A site built from exposed strands, loops and short helices poses a mixed chemical problem: aromatic and aliphatic side chains lie beside charged ones, and a binder has to cover the first kind without stranding the second away from water. Here the site belonged to a Dcp1-like decapping family protein from Helotiales, and the binder was a nanobody.

Target sequence: MTPRKPRQRQNHPGPSQLHQVQASDYDTETPILGPAPPTRTNEELNLSVLRRYHPSIKKITSLAASATMYMFSLESKTWEKLPIEGTLFVCELLPSPTTGAEDHCIVVLNRKGLNNIIHDFSEMNNVEINGEYLYWTVEKSETVGGTPVAKAYGIYIHDDETGTRVANQSEILKNWKKTQATMLDVQTIESMVENHGSGEPQGPQSQIPTSQVEAQGGRRLSITDLFGAR

Starting nanobody: EVQLVESGGGLVQPGGSLRLSCAASGFSFSLSILSWVRQAPGKGLEWIGEINLFGGTNYNPSLKSLVTISRDNSKNTLYLQMNSLRAEDTATYYCTADDILVSIRGLDALYWGQGTTVTVSS

Backbone model:
Amino acid sequence: MTPRKPRQRQNHPGPSQLHQVQASDYDTETPILGPAPPTRTNEELNLSVLRRYHPSIKKITSLAASATMYMFSLESKTWEKLPIEGTLFVCELLPSPTTGAEDHCIVVLNRKGLNNIIHDFSEMNNVEINGEYLYWTVEKSETVGGTPVAKAYGIYIHDDETGTRVANQSEILKNWKKTQATMLDVQTIESMVENHGSGEPQGPQSQIPTSQVEAQGGRRLSITDLFGAR
Amino acid sequence: EVQLVESGGGLVQPGGSLRLSCAASGFSFSLSILSWVRQAPGKGLEWIGEINLFGGTNYNPSLKSLVTISRDNSKNTLYLQMNSLRAEDTATYYCTADDILVSIRGLDALYWGQGTTVTVSS
């Protein structure tokens, strides 16, 4: 076993507490009908809210009542829980008006503060599932008059009796792979159209995410443990 | 199955240069912090440096001007470029990987290669 620096965030509750998560504002159950209800369906209400944040959202392809966001700190070399927990939406976007390319996005509408997570699949890299968590990176997660900052995110999708975690994880990874393949095809076509005709442009690169990682073996001491403070 | 396989070692003359490679499989290479470590005969481990998942590097200050670490995620390969080699650089060189996907679950996931031997001899 190779222990690393002590980790402070291991004590989040286990999956057995998922059924005690309260219904969010976006998961409406109408147990009784009183005076005439609004004419909108729950999906139409969800879409109206989502489009305030991302106008290109065409439809919701899956959702989870609760998800918790994490971000990897390069300074501490640990995962930090973000103060972002709320309803997860996986959404299809309207096709690009310039290329016709399809895209999706992930949205977490935060119940704990003002900051949401909204990332287009075309801006996401290194999408992977490992255990109960799904991960991705973005290269331009925040730009304040300067250099873009790359960040690594993790999402814990709270499961339920219908298999919500696996369903959303699969939907995200499947459509992200389609987005990556579409981006490769569009880049190839654009290179041919704008090619000045002398050399062939270098073709697009392929990105094959590493799936299925077995965490075992080799775990004994961290590099920090072996060499002291760094 | 996790594998880290170093290559590129061998006999090199003093003042020469050498590039080592570390081919990886069985874990999320692109979401790992990668390091090089060496061990001279009869001595303890010496950290050379690391490269994070976005390409930022940190080096052992005593080696900083002599080494360059790089990674190619499309090939799942980590590199170590060494210059101005001297006899004291004779060692077995190991690559390591710290898989950050496993660490969110509170598990340690530091993987080690088997090493490649570099001999600097006149």
């Amino acid at each position: 076993m190779t222990p690393r620096k002590p980790r402070q965030r291991q004590n989040h509750p286990g999956p057995s507490q998922l059924h005690q998560v309260q219904a969010s504002d976006y998961d409406t159950e109408t147990p009784i009908l009183g005076p005439a209800p609004p004419t909108r369906t729950n999906e139409e209400l969800n879409l109206s809210v989502l489009r305030r944040y991302h106008p290109s959202i065409k439809k919701i392809t899956s959702l989870a009542a609760s998800a918790t966001m994490y971000m990897f700190s390069l300074e501490s070399k640990t995962w930090e829980k973000l103060p972002i927990e709320g309803t997860l939406f996986v959404c299809e976007l309207l096709p690009s008006p310039t290329t016709g390319a399809e895209d999706h996005c992930i949205v977490v509408l935060n119940r704990k503060g003002l900051n949401n997570i909204i990332h287009d699949f075309s801006e996401m890299n290194n999408v992977e599932i490992n255990g109960e968590y799904l991960y991705w990176t973005v290269e331009k997660s925040e730009t304040v008059g300067g250099t873009p900052v790359a960040k690594a995110y993790g999402i814990y999708i709270h499961d339920d009796e219908t298999g919500t975690r696996v369903a959303n994880q699969s939907e995200i990874l499947k459509n992200w792979k389609k987005t990556q393949a579409t981006m490769l095809d569009v880049q190839t076509i654009e290179s041919m159209v704008e090619n000045h005709g002398s050399g062939e442009p270098q073709g697009p690169q392929s990105q094959i995410p590493t799936s299925q990682v077995e965490a075992q073996g080799g775990r004994r001491l961290s590099i920090t443990d072996l060499f002291g403070a760094r | 199955e996790v594998q880290l396989v170093e290559s590129g070692g061998g006999l090199v003359q003093p003042g020469g240069s050498l590039r080592l490679s570390c081919a990886a499989s069985g874990f999320s290479f692109s979401l790992s912090i990668l390091s090089w470590v060496r061990q001279a005969p009869g001595k303890g481990l010496e950290w050379i440096g690391e490269i994070n998942l976005f390409g930022g590097t940190n080096y052992n200050p005593s080696l900083k001007s002599l080494v360059t670490i790089s990674r190619d995620n499309s090939k799942n390969t980590l590199y170590l470029q060494m210059n101005s080699l001297r006899a004291e650089d004779t060692a077995t060189y190991y690559c390591t990987a710290d898989d950050i996907l496993v660490s969110i679950r509170g598990l340690d996931a530091l993987y080690w290669g088997q090493g490649t031997t570099v001999t600097v001899s006149s």

All structures and binding outcomes here came from computation, and none was measured. Numbering runs sequentially along each chain, without an antibody scheme. Each trial was compared with the working design, meaning the best variant up to that point.

Trial 1, F54V in CDR2, was predicted to bind far more weakly. Phe54 had rested against target Leu74, Thr137, Ala150, Lys151 and Ala152. The variant could not be placed reliably, but valine was probably too short to span that patch.

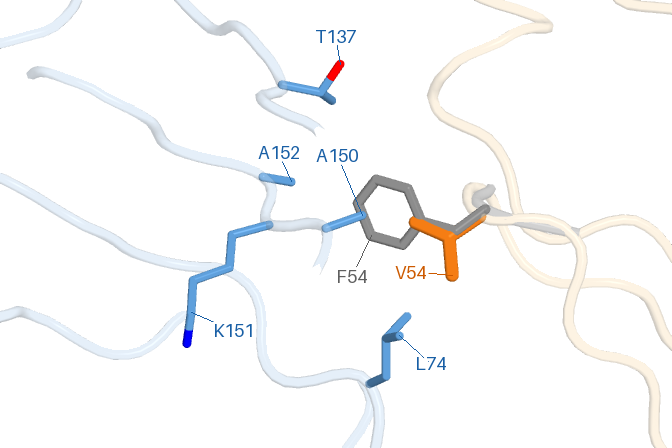
F54V beside target Leu74, Thr137 and Ala150 to Ala152, with the old side chain gray, the new one orange and target residues blue. Dashes in these pictures mark polar contacts in a single prediction; the text goes by what most predictions agree on, which may be fewer bonds.

Trial 2 paired V102Q and L110E in CDR3, and computed binding stayed about level. Position 102 grazed target Asn130 either way. Leu110 had lain against target Ser222 and Ile223, whereas glutamate found no lasting partner in the shifted pose, so that contact seemed dispensable.

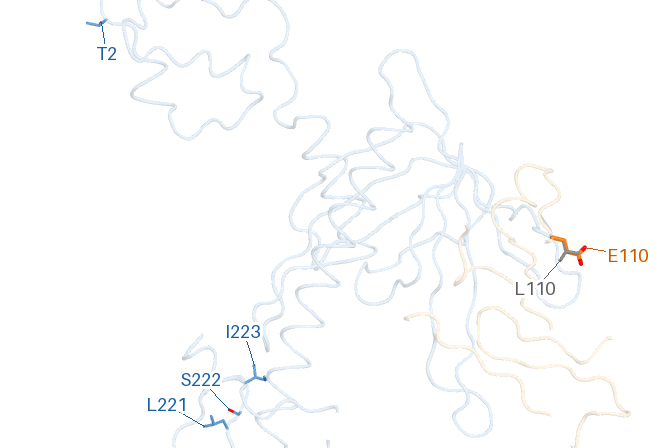
L110E near target Leu221, Ser222 and Ile223.

In trial 3, F27V in CDR1 with E50S in CDR2 was predicted to weaken binding. Phe27 had only brushed target Val213, while Glu50 had formed a salt bridge with target Lys77. That made position 50 the likelier cause, though the changes came together and gave no dependable pose.

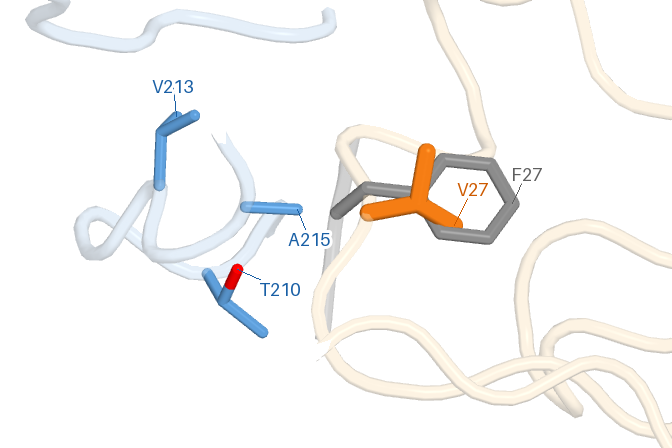
F27V near target Thr210, Val213 and Ala215.

Trial 4, G106K in CDR3, left predicted binding essentially unchanged. The pose moved, but neither residue held on to the target, which suggested that lysine could stay in solvent.

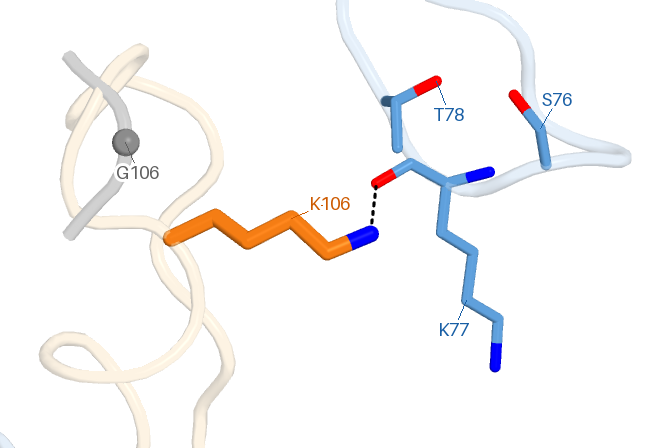
G106K with target Ser76, Lys77 and Thr78.

With F54H in trial 5, computed binding went down sharply, and no trustworthy pose emerged. Histidine kept a ring, but a smaller and more polar one, presumably a poor match for target Leu74 and the two alanines that phenylalanine had covered.

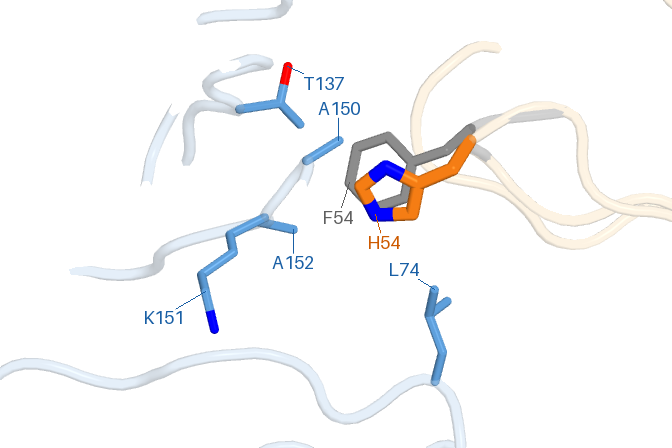
F54H beside target Leu74, Thr137, Ala150 and Ala152.

Trial 6, L31K in CDR1, was predicted to bind far more weakly. Leu31 had leaned on target Asn126 and Glu128. A lysine near a glutamate looks attractive, yet the variant had no convincing placement. The position probably needed nonpolar bulk against the strand more than a complementary charge.

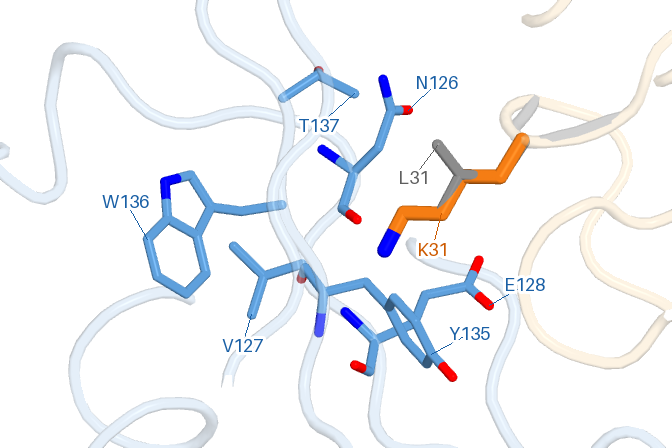
L31K near target Asn126, Glu128 and Tyr135.

Trial 7 combined N52G in CDR2 with S103T in CDR3, and computed binding fell steeply. Asn52 had touched target Leu74, and Ser103 had skimmed target Phe72 and Trp79. Glycine may have loosened its loop, or threonine's methyl may have crowded the rings; without a reliable pose or separate variants, the cause stayed open.

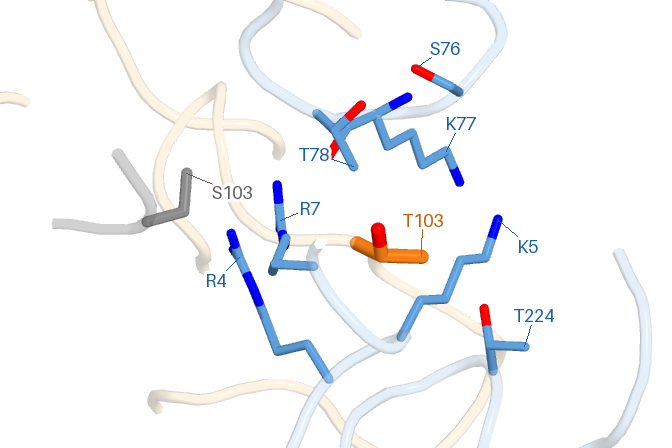
S103T near target Ser76, Lys77 and Thr78.

F54I, in trial 8, was predicted to weaken binding greatly and left the pose uncertain. Since isoleucine is thoroughly nonpolar, greasiness alone apparently did not satisfy the patch around target Leu74. Taken with valine and histidine, this pointed to a need for a broad, flat, nonpolar ring.

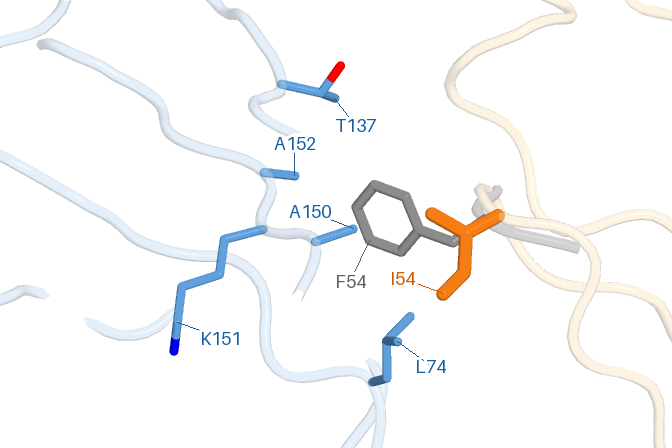
F54I beside target Leu74, Thr137 and Ala150 to Ala152.

Trial 9, L53H in CDR2, sent computed binding far down. Leu53 had made only glancing contact with target Leu74, Thr137 and Ala152, too little to explain the loss, and the variant had no settled placement. Polarity beside the binder's Phe54 may have been costly.

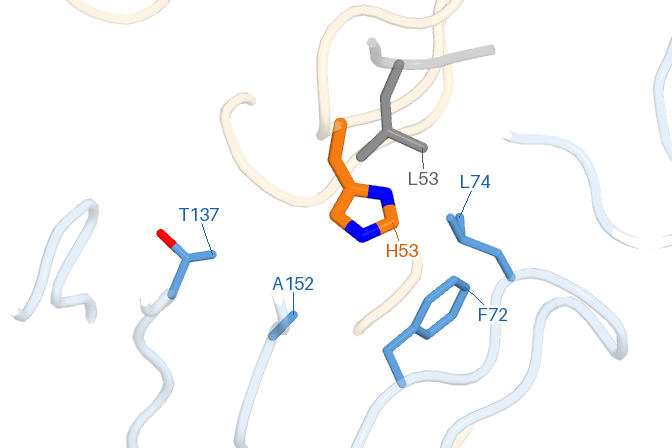
L53H with target Phe72, Leu74, Thr137 and Ala152.

In trial 10, I100M and L107D in CDR3 were predicted to weaken binding. Ile100 had sat against target Phe72 and Trp79, with a backbone hydrogen bond to the latter. Methionine kept none of this, and position 107 had no stable contact before or after. As the pose moved, binder Leu31 traded target Asn126 and Glu128 for Tyr135. Losing the isoleucine contacts was a plausible cause, although the new charge could have contributed.

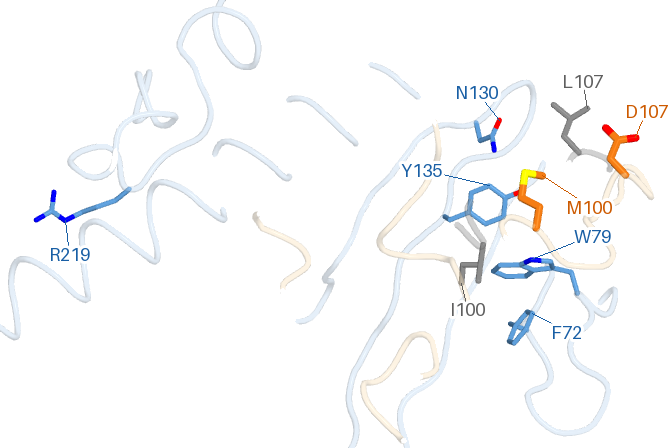
I100M and L107D with target Phe72, Trp79, Asn130 and Tyr135.

Trial 11, I104L in CDR3, was predicted to bind more tightly. Both isomers nestled among target Tyr70, Trp79, Tyr133 and Tyr135, but the pose adjusted and binder Arg105 gained packing against target Asn130. Moving the branch one carbon outward may have fitted the aromatic cluster better. This variant replaced the start as the working design.

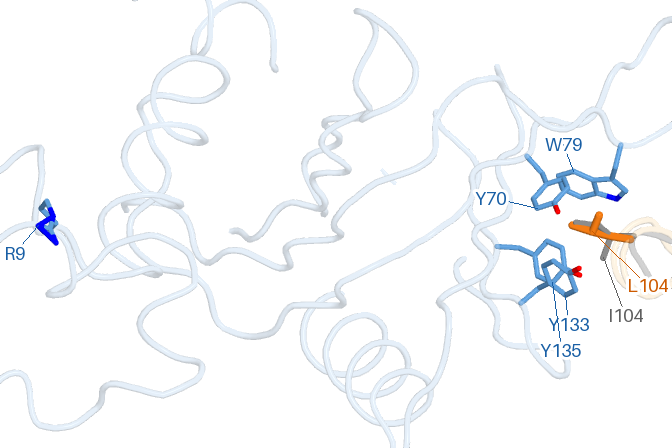
I104L among target Tyr70, Trp79, Tyr133 and Tyr135.

E50M in trial 12 lowered computed binding by a large margin. The salt bridge to target Lys77 disappeared, methionine found nothing steady in its place, and binder Ser103 lost a hydrogen bond to target Trp79 as the pose shifted. Together with trial 3, this suggested that the carboxylate helped position the binder.

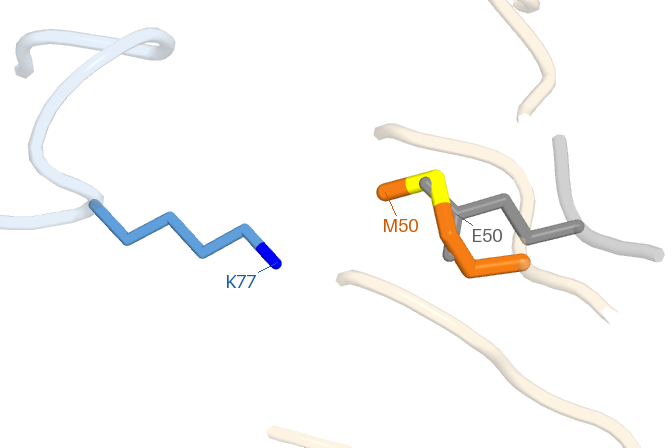
E50M beside target Lys77.

Trial 13, I33D in CDR1 plus L104F in CDR3, was predicted to bind far more weakly. Ile33 had pressed against target Phe72 and Lys77, and Leu104 had occupied the aromatic cluster. No credible pose remained. Burying a charge against a ring and overfilling the cluster were both possible reasons, and neither was tested alone.

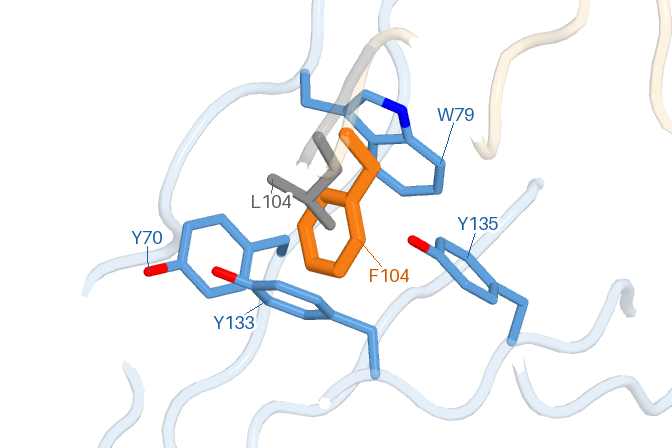
L104F among target Tyr70, Trp79, Tyr133 and Tyr135.

In trial 14, L31F and I33L in CDR1 drove computed binding up substantially. In a shifted pose, Phe31 retained target Asn126 and Glu128 and also reached Tyr135, Trp136 and Thr137, while Leu33 kept isoleucine's partners. A ring bridging two strands was an appealing explanation, consistent with the lysine result, but the gain belonged to the pair. Both joined the working design.

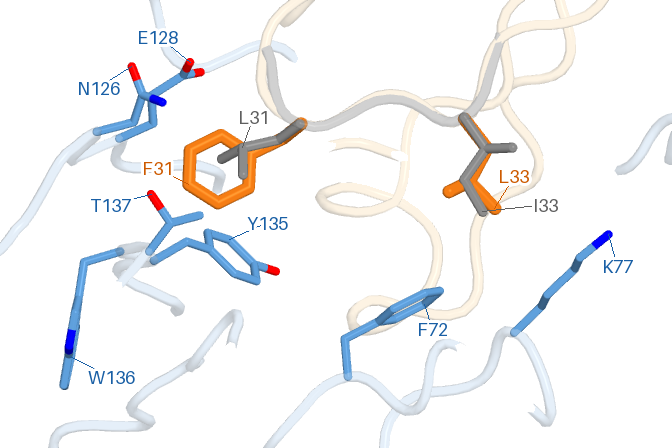
L31F and I33L with target Phe72, Lys77, Asn126, Glu128 and Tyr135 to Thr137.

Trial 15, D108E in CDR3, made little difference to predicted binding. Asp108 had hydrogen bonded to the backbone of target Gly218 and Arg220 and lain against Arg219 and Arg220. The longer glutamate only brushed those arginines after the pose moved, so these contacts probably contributed little. Aspartate was retained.

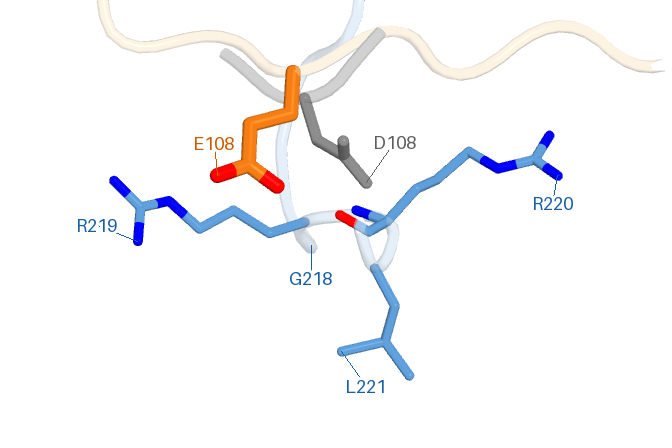
D108E near target Gly218, Arg219, Arg220 and Leu221.

D98F in CDR3, trial 16, was predicted to strengthen binding. Asp98 had lacked a regular partner, whereas phenylalanine met target Phe72, Ile223 and Phe227, apparently joining them into one hydrophobic cluster. Target Phe227 now lay against binder Leu33 and Ser35 instead of framework Val37 and Leu45. Binder Glu50 lost its salt bridge to target Lys77, so that bridge was not essential in this arrangement. The change was carried forward.

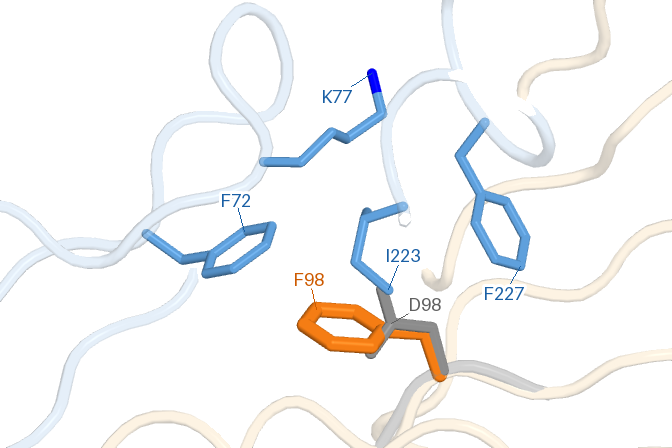
D98F with target Phe72, Lys77, Ile223 and Phe227.

With D108T in trial 17, computed binding held roughly steady. Asp108 by then only grazed target Thr210, and threonine made no persistent contact as the pose shifted. The position again looked tolerant, and the working design stayed as it was.

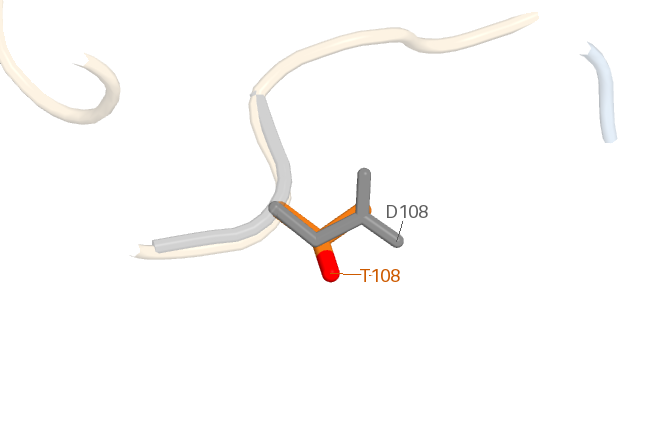
D108T, with no target residue close enough to be drawn.

The best design overall was that of trial 16, carrying L31F, I33L, D98F and I104L. It was predicted to bind far more tightly than the start, with a confidently modelled interface.

Its sequence: EVQLVESGGGLVQPGGSLRLSCAASGFSFSFSLLSWVRQAPGKGLEWIGEINLFGGTNYNPSLKSLVTISRDNSKNTLYLQMNSLRAEDTATYYCTAFDILVSLRGLDALYWGQGTTVTVSS

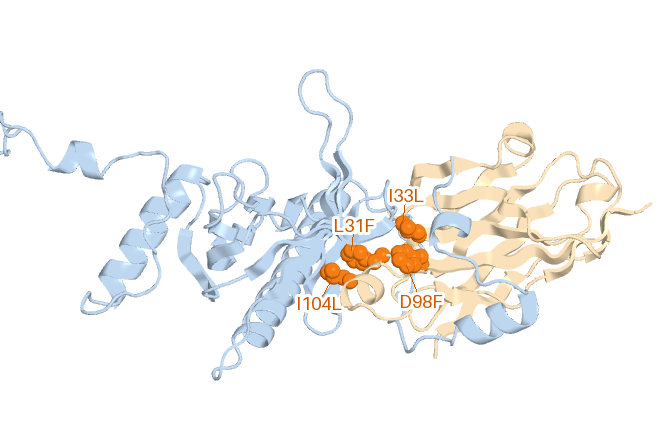
The whole final complex, with the target pale blue, the binder pale orange and side chains that differ from the start as orange spheres.

The predictions favored well-shaped nonpolar side chains from all three loops. Phenylalanine suited binder position 54 over target Leu74 and Ala150 to Ala152, position 98 among target Phe72, Ile223 and Phe227, and position 31, tested alongside Leu33, across the target strands bearing Glu128 and Tyr135. The target's aromatic cluster around Trp79 was best met by branched aliphatics, binder Ile100 and Leu104.

Polar contacts bordered this core. Binder Ser28 and Ser30 hydrogen bonded to target Glu128, and binder Arg105 paired with target Glu132. Binder Glu50 ended up against target Phe227, hydrogen bonded to the backbone of target Gly228.

The predictions argued against shrinking Phe54, or placing lysine at 31, histidine at 53 or methionine at 50. Paired changes also cast doubt on aspartate at 33, glycine at 52, methionine at 100, threonine at 103 and phenylalanine at 104. Binder positions 102, 106, 108 and 110 tolerated the substitutions tried, with no predicted gain.